Scientist: What are we working with?

Colleague: The target is a DUF3024 domain-containing protein from Thermomonosporaceae, and the binder is a nanobody. Numbers run sequentially along each chain.

Target sequence: MFDDFGPAERLHAAVRRCAPQIAAAPVQDEEAGLTRVIVTYRDAGPWLIRWDGTSYTWHNGPHKDTRLGPDPETAAARVATTLGATP
Starting binder sequence: QVQLQESGGGLVQAGDSLRLSCAASGRTSGIKIMGWFRQAPGKEREFVAASGEYEYYADSVKGRFTISRNNAKNTVYLQMNSLKPEDTAVYYCVAFVTIGVVSPDNIYLRMYWGQGTQVTVSS

Predicted structure:
């Protein structure tokens, strides 16, 4: 049973609000028991973002393990900047 | 449910090539992205390549690895050229499958993993 309103869903909603040109979706990983966010923009990505218990954090890609902060709106703006998408 | 079966792993020498395959079965109609992650001993899984609307690659494999996909067979392939010892890992097939659609640009995915295939590159 997946979590409908966890940190990943909050980040996903924030990305949709601030940078709707980014293709973003919550991704359930039942093996790990976690939900992450997958993002792509043009040829950038696919990159996964995780919640590490205190912060949104890049899970893979050139910025792997870089922290995005605890606030979904702030993290979403940083995602957009990193992908080259204007807010 | 989607099941993924990898094949093509093995032991090779540096500079050699290998081609991995991954066949998806079960409820394959919703597969959005297929690709590969790898896990070296003592390390976390890392992204290698994916095929969706575009083909995507980790920087460490660009120019050496090529992903391709046969949608009719629900199969993804990874051609790995110019292999290096640091490519040694278990390679896992991954599929991102649509499990819900709120609108055309607001979808939910589930990630399915294969069991993995060992690739060992000796120096």
């Amino acid at each position: 049973m997946f979590d409908d309103f966890g940190p990943a869903e909050r980040l996903h909603a924030a990305v949709r609000r601030c940078a709707p040109q980014i293709a973003a979706a919550p991704v359930q990983d039942e093996e790990a028991g976690l939900t992450r966010v997958i993002v792509t923009y043009r040829d950038a990505g696919p990159w996964l973002i995780r919640w590490d218990g205190t912060s949104y954090t890049w899970h893979n890609g050139p910025h792997k393990d870089t922290r995005l902060g605890p606030d979904p709106e702030t993290a979403a703006a940083r995602v957009a900047t990193t992908l080259g998408a204007t807010p | 449910q989607v099941q993924l079966q990898e094949s093509g792993g093995g032991l090779v020498q540096a500079g050699d090539s290998l081609r991995l395959s991954c066949a998806a079965s079960g409820r394959t109609s919703g597969i959005k992205i297929m690709g590969w992650f790898r896990q070296a001993p003592g390390k976390e899984r890392e992204f290698v390549a994916a095929s969706g609307e575009y083909e995507y690659y980790a920087d460490s494999v660009k120019g050496r690895f090529t992903i391709s996909r046969n949608n009719a067979k629900n199969t993804v392939y990874l051609q790995m050229n110019s292999l290096k010892p640091e490519d040694t890992a278990v390679y896992y097939c991954v599929a991102f499958v649509t499990i819900g659609v709120v609108s055309p640009d607001n979808i939910y995915l589930r990630m399915y993993w294969g069991q993995g295939t060992q690739v060992t590159v000796s120096s």

Scientist: Where does the binder sit, and how solid is that picture?

Colleague: It is all computed: the structures, contacts and binding outcomes are predictions, and none has been measured. In the modelled complex, the binder's CDR3 runs along the target strand Ala25 to Asp29, pairing backbone to backbone with Pro26 and Gln28. Binder Leu109 and Met111 pack there, while Phe96 reaches Val27 and Ile38. Nearby, binder Asp105 meets the target's Arg16, Tyr108 rests on Pro26, and Arg110 pairs with Glu30. On the other side, CDR2 residues Ala50, Tyr54 and Tyr56 cover the target loop from Arg42 to Pro46. The target also shows acidic residues around this site, including Asp4, Glu9, Glu30 and Glu31.

Scientist: The first round is L109F, in the middle of CDR3. What does a larger, aromatic side chain do there?

Colleague: It ranks far worse than the parent sequence, which stays unchanged. Leu109 packs on the target's Ala25 and Val27, and its backbone pairs with Pro26 and Gln28. With Phe109 the prediction settles on no reliable pose, so the new contacts can't be read. The ring is probably too bulky for a spot that suits leucine.

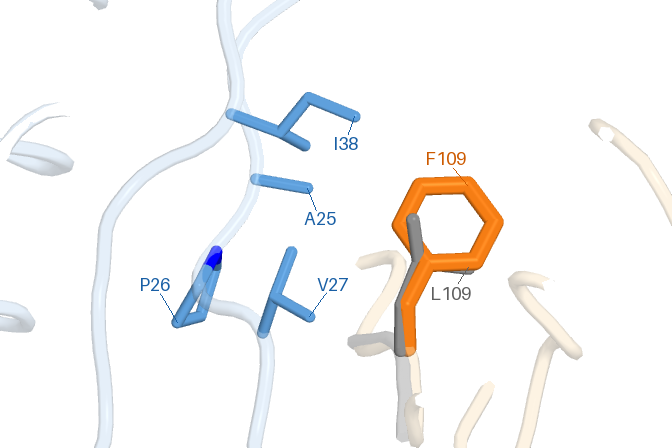
Close-up of L109F near the target's Ala25, Pro26, Val27 and Ile38, with the old side chain in gray, the new one in orange and the target's residues in blue. Here and below, any dashes link polar atoms that lie close in one sampled model; the text goes by what most predictions agree on, which may be fewer bonds.

Scientist: Next door, the second round is Y108R, an aromatic ring exchanged for a positive charge.

Colleague: This one ranks better, and Arg108 joins the parent sequence. Tyr108 only packs on the target's Pro26. Arg108 keeps that contact and adds a salt bridge with Glu9. A positive charge likely suits this acidic corner of the target.

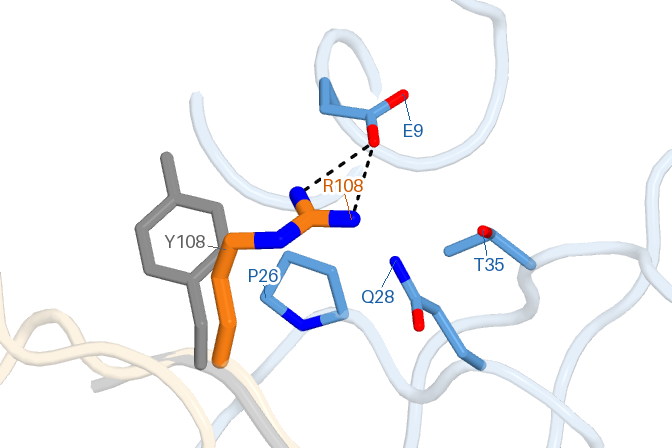
Close-up of Y108R, with the target's Glu9 and Pro26 among the residues drawn.

Scientist: Round three combines K32A in CDR1 with I107P and L109M in CDR3.

Colleague: Together they rank better, so all three are carried forward. Position 32 has no steady contact with the target before or after. At 107, isoleucine only grazes Ala25 and Pro26, while proline packs on Ala25. Met109 keeps every contact Leu109 had, including the backbone pairing. Elsewhere, binder Tyr54 now also packs on Asp43, and Arg108 forms a salt bridge with Asp4. Methionine is flexible and close to leucine in size, which may be why it fits, but the round can't say which swap helps.

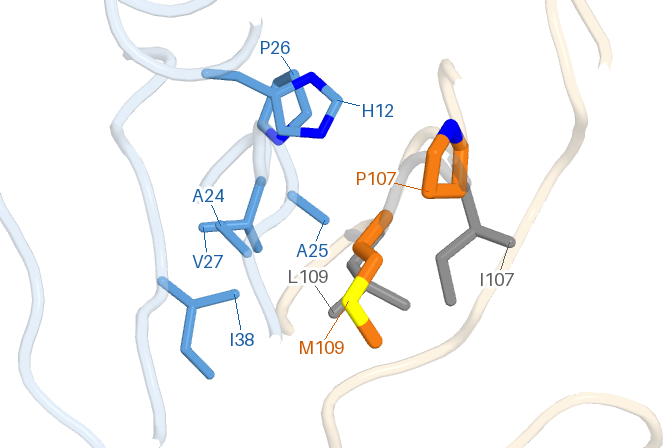
Close-up of L109M and I107P, with the target's Ala25, Pro26 and Val27 among the residues drawn.

Scientist: Round four is F96G + P107I + R110T, all in CDR3. Position 107 returns to its starting residue.

Colleague: The trio ranks far worse, and the parent sequence stands. Before the change, Phe96 packs on the target's Val27 and Ile38, Pro107 on Ala25, and Arg110 both packs on Glu30 and forms a salt bridge with it. Afterwards no trustworthy pose emerges. Glycine has no side chain to replace the phenylalanine ring, and threonine has no charge to offer Glu30, so either loss could plausibly hurt. The round doesn't separate them.

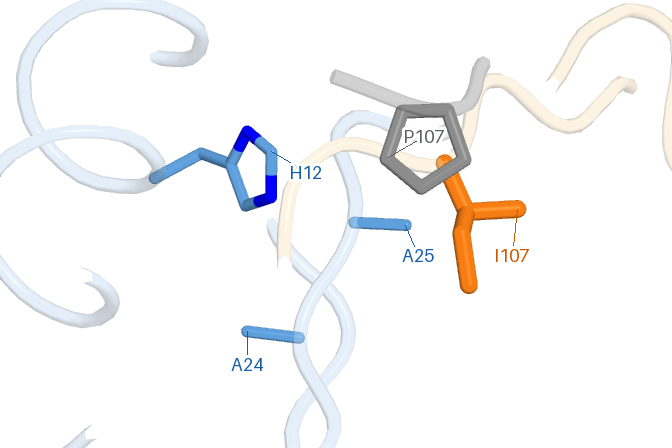
Close-up of P107I, the variant laid onto the earlier design's pose, with the target's His12, Ala24 and Ala25.

Scientist: Round five returns to position 108 with R108H. Is histidine close enough to arginine?

Colleague: Apparently not: it ranks far worse, and Arg108 stays. His108 still packs on the target's Pro26 but loses the salt bridge with Asp4. Histidine is smaller and often uncharged, so it is probably a weaker partner for the acidic residues here. Since this is a single swap, the drop belongs to position 108 alone.

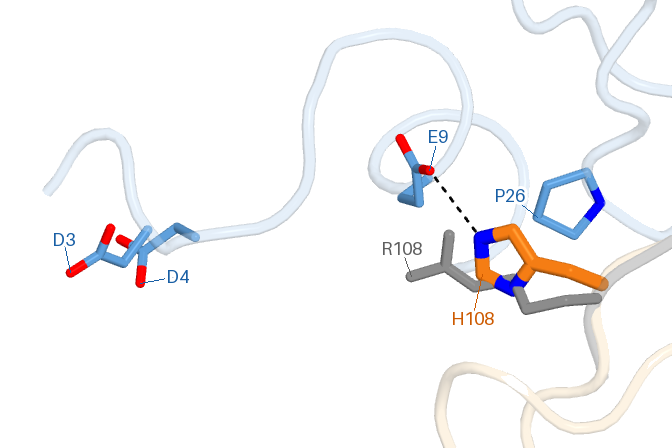
Close-up of R108H, with the target's Asp4, Glu9 and Pro26 among the residues drawn.

Scientist: Round six moves to CDR2, with A50K + Y54D + Y56G.

Colleague: That set ranks far worse than the parent sequence and is dropped. In the parent, Ala50 packs on the target's Pro46, and Tyr54 on Arg42 and Asp43. Tyr56 covers Thr40 and the stretch from Asp43 to Pro46, while its side chain hydrogen-bonds to the backbone of Arg42. The variant gives no dependable pose. Removing both tyrosine rings probably strips away much of the packing on this loop, though the share of each swap is unknown.

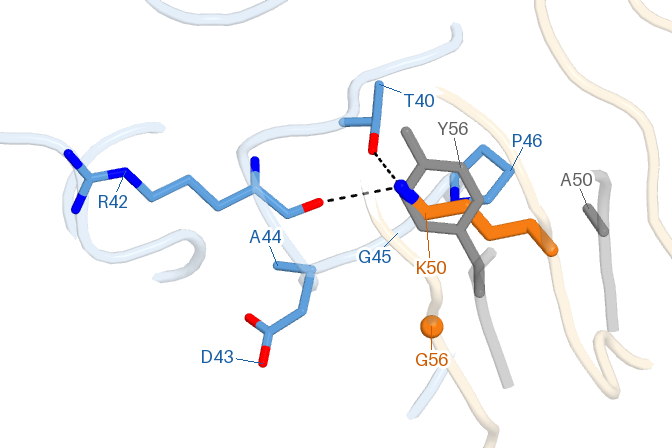
Close-up of Y56G and A50K, with the target's Arg42, Asp43, Gly45 and Pro46 among the residues drawn.

Scientist: Round seven is D105T in CDR3. Asp105 faces the target's Arg16, so this takes away a negative charge.

Colleague: It ranks about level with the parent sequence, so Asp105 stays. The aspartate forms a salt bridge with Arg16 and also hydrogen-bonds to it through its backbone. Thr105 gives up the salt bridge but still hydrogen-bonds to Arg16. The charge pair seems to add little to the predicted binding.

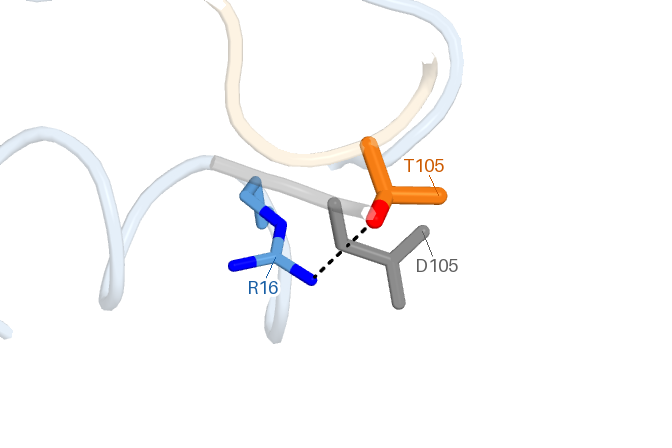
Close-up of D105T beside the target's Arg16.

Scientist: Round eight pushes the same position further with D105R, putting a positive charge where Arg16 is the neighbour.

Colleague: Again there is no real change in rank, and the parent sequence is kept. Arg105 has no steady contact with the target, so both the salt bridge and the backbone hydrogen bond are gone. Position 105 looks tolerant, perhaps because the new side chain can stay clear of Arg16.

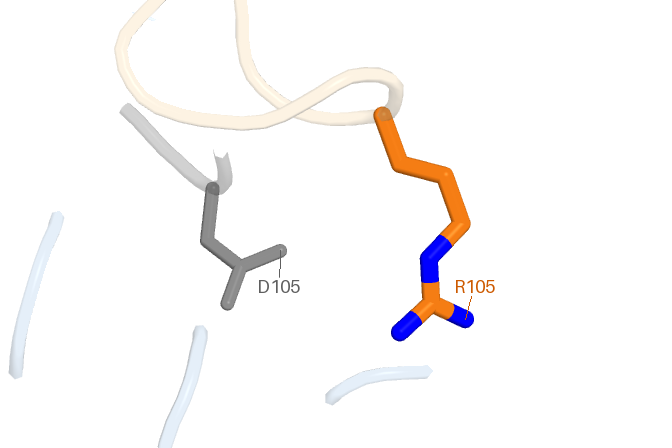
Close-up of D105R, with the old binder laid onto the new pose and no target residue close enough to be drawn.

Scientist: Round nine is V101R, further back in CDR3.

Colleague: It ranks better, and Arg101 enters the parent sequence. The contacts don't explain it, since neither Val101 nor Arg101 touches the target steadily. An effect on the loop itself or on longer-range charge is possible, but nothing here shows either.

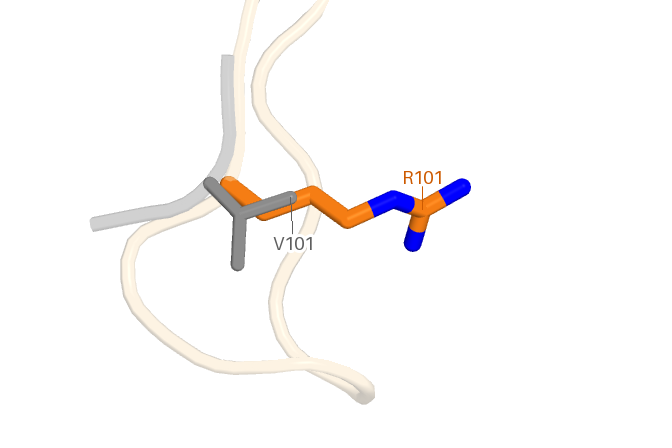
Close-up of V101R, with no target residue close enough to be drawn.

Scientist: Round ten is N106Y + M109I + R110L, all in CDR3.

Colleague: The combination ranks far worse, so none of it is kept. In the parent sequence, Asn106 hydrogen-bonds to the target's His12 and packs on Arg16. Met109 packs on Ala25 and Val27 and pairs through its backbone with Pro26 and Gln28. Arg110 hydrogen-bonds to Gln28 and packs on Glu30. The variant has no reliable pose to compare. Leucine can't replace arginine's polar contact with Gln28, which may contribute, but the swaps aren't separated here.

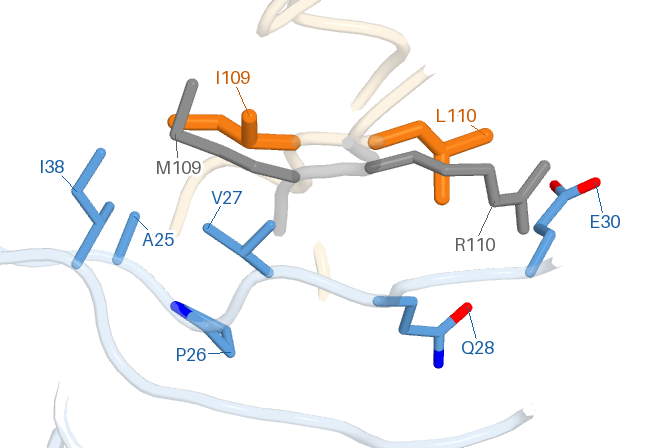
Close-up of M109I and R110L, with the target's Val27, Gln28 and Glu30 among the residues drawn.

Scientist: Round eleven tests M109W alone, the largest side chain yet at that position.

Colleague: It ranks far worse, and Met109 remains. Yet Trp109 keeps the packing on the target's Ala25 and Val27, keeps the backbone pairing, and even reaches Ile38. The losses are elsewhere: Tyr56 no longer bonds to the backbone of Arg42, nor does the backbone of Asp105 bond to Arg16. Tryptophan's bulk may disturb the surrounding fit, in line with phenylalanine's result here.

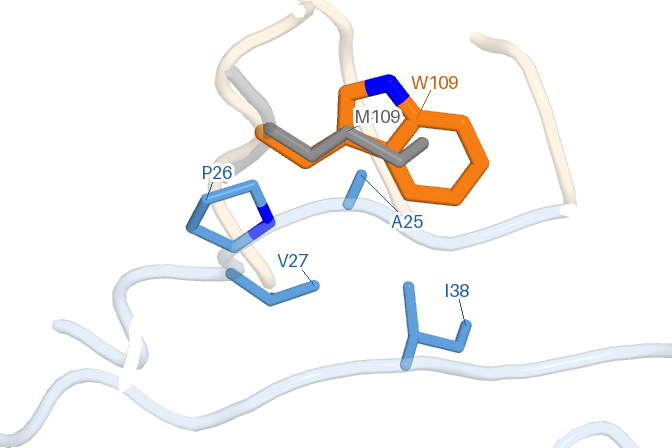
Close-up of M109W with the target's Ala25, Pro26, Val27 and Ile38.

Scientist: Round twelve takes N106Y on its own.

Colleague: On its own it ranks worse, though not far worse, and Asn106 stays. Tyr106 packs on both His12 and Arg16 of the target but loses the hydrogen bond to His12. Also gone are Tyr56's bond to the backbone of Arg42, the Asp105 backbone bond to Arg16, and Arg108's packing on Pro26. The larger ring gains surface here, apparently at the expense of contacts around it.

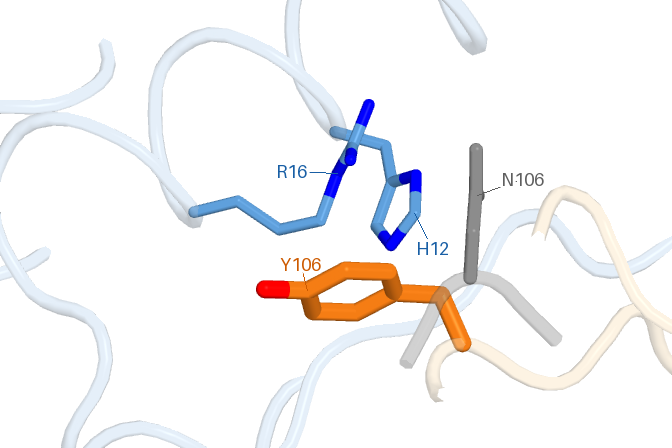
Close-up of N106Y with the target's His12 and Arg16.

Scientist: Round thirteen spans two loops: Y56T in CDR2, with R108I and R110N in CDR3.

Colleague: As a set they rank far worse, and the parent sequence holds. Tyr56 has its broad packing on the target's Thr40 and the Asp43 to Pro46 stretch. Arg108 packs on Phe2 and Pro26 and forms a salt bridge with Asp4, while Arg110 contacts Gln28 and Glu30. No convincing pose replaces these. The set removes an aromatic ring and two positive charges facing an acidic surface, a likely but undivided cause.

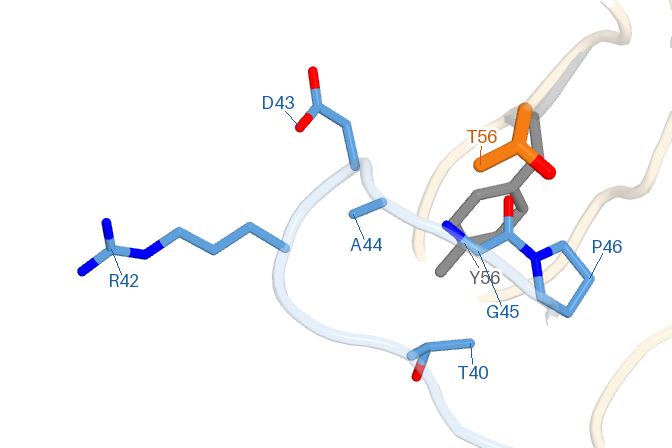
Close-up of Y56T, the variant laid onto the earlier design's pose, with the target's Arg42, Asp43 and Pro46 among the residues drawn.

Scientist: Round fourteen is I33V in CDR1, Y56W in CDR2 and N106D in CDR3. These are gentler changes in size, and the aspartate could attract Arg16.

Colleague: Even so, the group ranks worse, and nothing is carried forward. Asp106 does form a salt bridge with the target's Arg16 and keeps the hydrogen bond to His12. Trp56 holds most of Tyr56's contacts but leaves Ala44, and Val33 loses a marginal touch on Ile38 and Pro46. Binder Val102 gains packing on His12 and Pro26, and Arg108 a salt bridge with Glu9. Against that, Ile99 and Arg108 both come off Phe2, and the backbone of Asp105 loses Arg16. Those losses may outweigh the new charge pairs, but no single swap can be blamed.

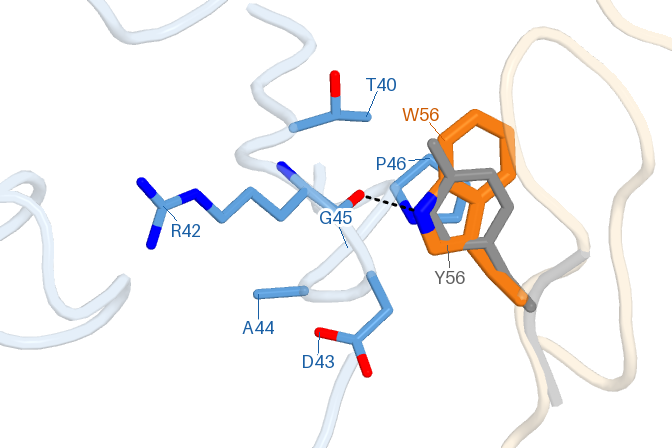
Close-up of Y56W, with the target's Arg42, Asp43, Gly45 and Pro46 among the residues drawn.

Scientist: Round fifteen is A50V + Y56R in CDR2, with N106R in CDR3.

Colleague: This trio ranks far worse and is set aside. Val50 still packs on the target's Pro46. Arg56 hydrogen-bonds to the backbone of Asp43 and Gly45 and reaches Trp47, but gives up Thr40, Ala44 and Pro46. Arg106 packs on Arg16, where two positive charges sit close together. Binder Phe47 and Arg108 also lose their proline contacts, despite new ones from Ile33, Phe96 and Arg108 elsewhere. The like charges at Arg16 probably count against it, though the round doesn't isolate them.

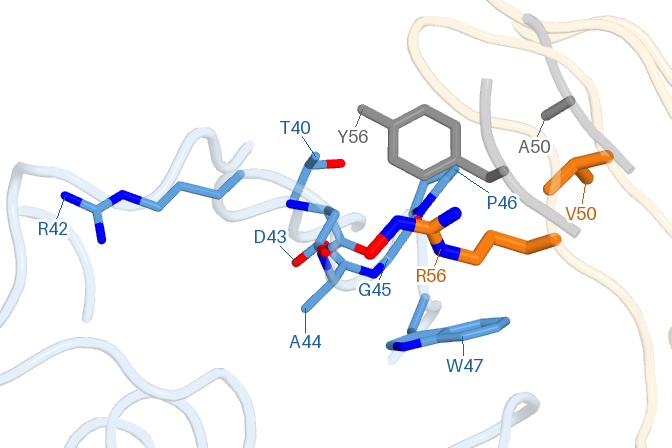
Close-up of Y56R and A50V, with the target's Asp43, Gly45, Pro46 and Trp47 among the residues drawn.

Scientist: Round sixteen is M111N, near the end of CDR3.

Colleague: It ranks far worse, so Met111 stays. The methionine packs on the target's Asp29 and Leu48, and its backbone pairs with Gln28. With Asn111 the pose is no longer dependable. Asparagine is shorter and polar, so it probably makes a poor substitute beside Leu48.

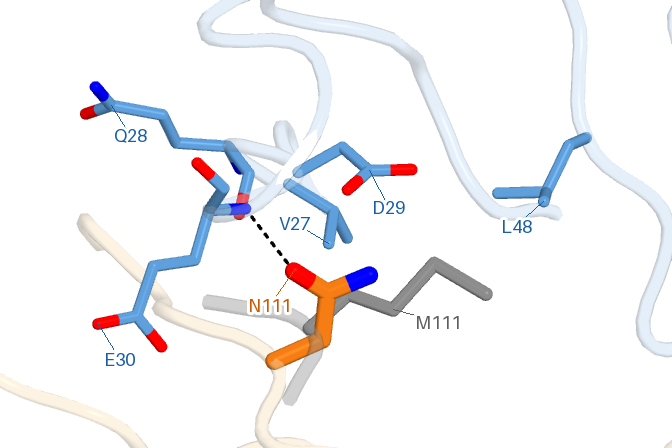
Close-up of M111N, with the target's Gln28, Asp29 and Leu48 among the residues drawn.

Scientist: Round seventeen is P107I + R108E + M109L. Positions 107 and 109 go back to their starting residues, while 108 reverses its charge.

Colleague: The result ranks far worse, and the parent sequence is unchanged. Pro107 only grazes the target, Arg108 has its salt bridge with Asp4 and its packing on Phe2 and Pro26, and Met109 packs on Ala25 and Val27. No confident placement survives the change. Glu108 would put a negative charge near Asp4 and Glu9, so repulsion is a reasonable suspicion, especially as the other two residues are tolerated in the starting sequence. It remains a suspicion, because the three arrive together.

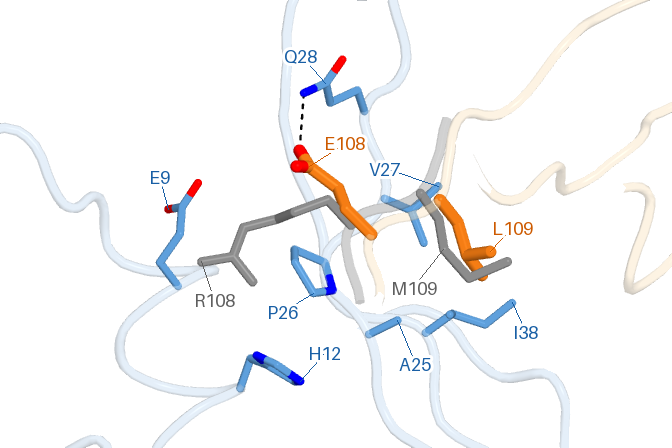
Close-up of M109L and R108E, with the target's Glu9, Pro26 and Val27 among the residues drawn.

Scientist: So which sequence comes out on top?

Colleague: The parent sequence as it stands after round nine, carrying K32A, V101R, I107P, Y108R and L109M. It ranks far better than the starting design, and its predicted interface is confident.

Final binder sequence: QVQLQESGGGLVQAGDSLRLSCAASGRTSGIAIMGWFRQAPGKEREFVAASGEYEYYADSVKGRFTISRNNAKNTVYLQMNSLKPEDTAVYYCVAFVTIGRVSPDNPRMRMYWGQGTQVTVSS

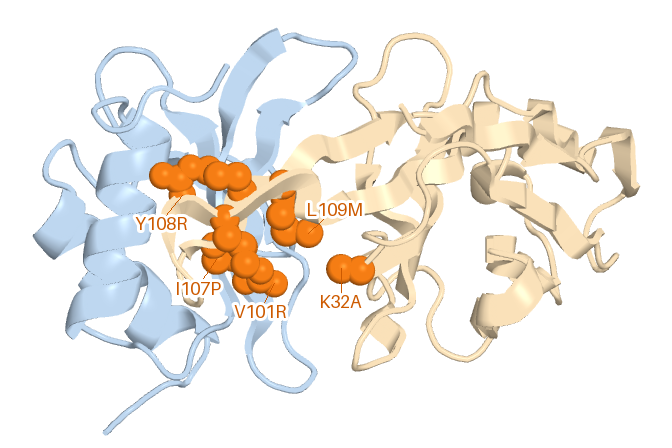
The whole final complex, with the target in pale blue, the binder in pale orange and the side chains that differ from the start as orange spheres.

Scientist: What does this target want from a binder, then?

Colleague: The predictions favor a CDR3 that pairs with the strand around Pro26 and Gln28 and fills the space beside it with flexible, medium-sized hydrophobic side chains. Methionine serves at 109, where phenylalanine and tryptophan each fail alone, so large rings are best avoided. Methionine also serves at 111, where asparagine fails alone.

Position 108 wants a positive charge for Asp4 and Glu9. Arginine outranks tyrosine there, and histidine falls far behind it. At 110, arginine is the safe choice beside Gln28 and Glu30, but its replacements were only tried in company. The same doubt covers Phe96, which packs on Val27 and Ile38.

In CDR2, the predictions favor keeping tyrosine at 56 over the loop from Arg42 to Pro46. Glycine, threonine, tryptophan and arginine all appear in sets that lose ground, never alone. Tyr54 and the small Ala50 also look worth keeping, with the same reservation.

Near Arg16, asparagine suits 106: tyrosine alone ranks worse, and aspartate and arginine do no better in combination. Position 105 is forgiving, so a charge pair with Arg16 isn't essential. And V101R is a reminder that a swap can help the predicted ranking without touching the target at all.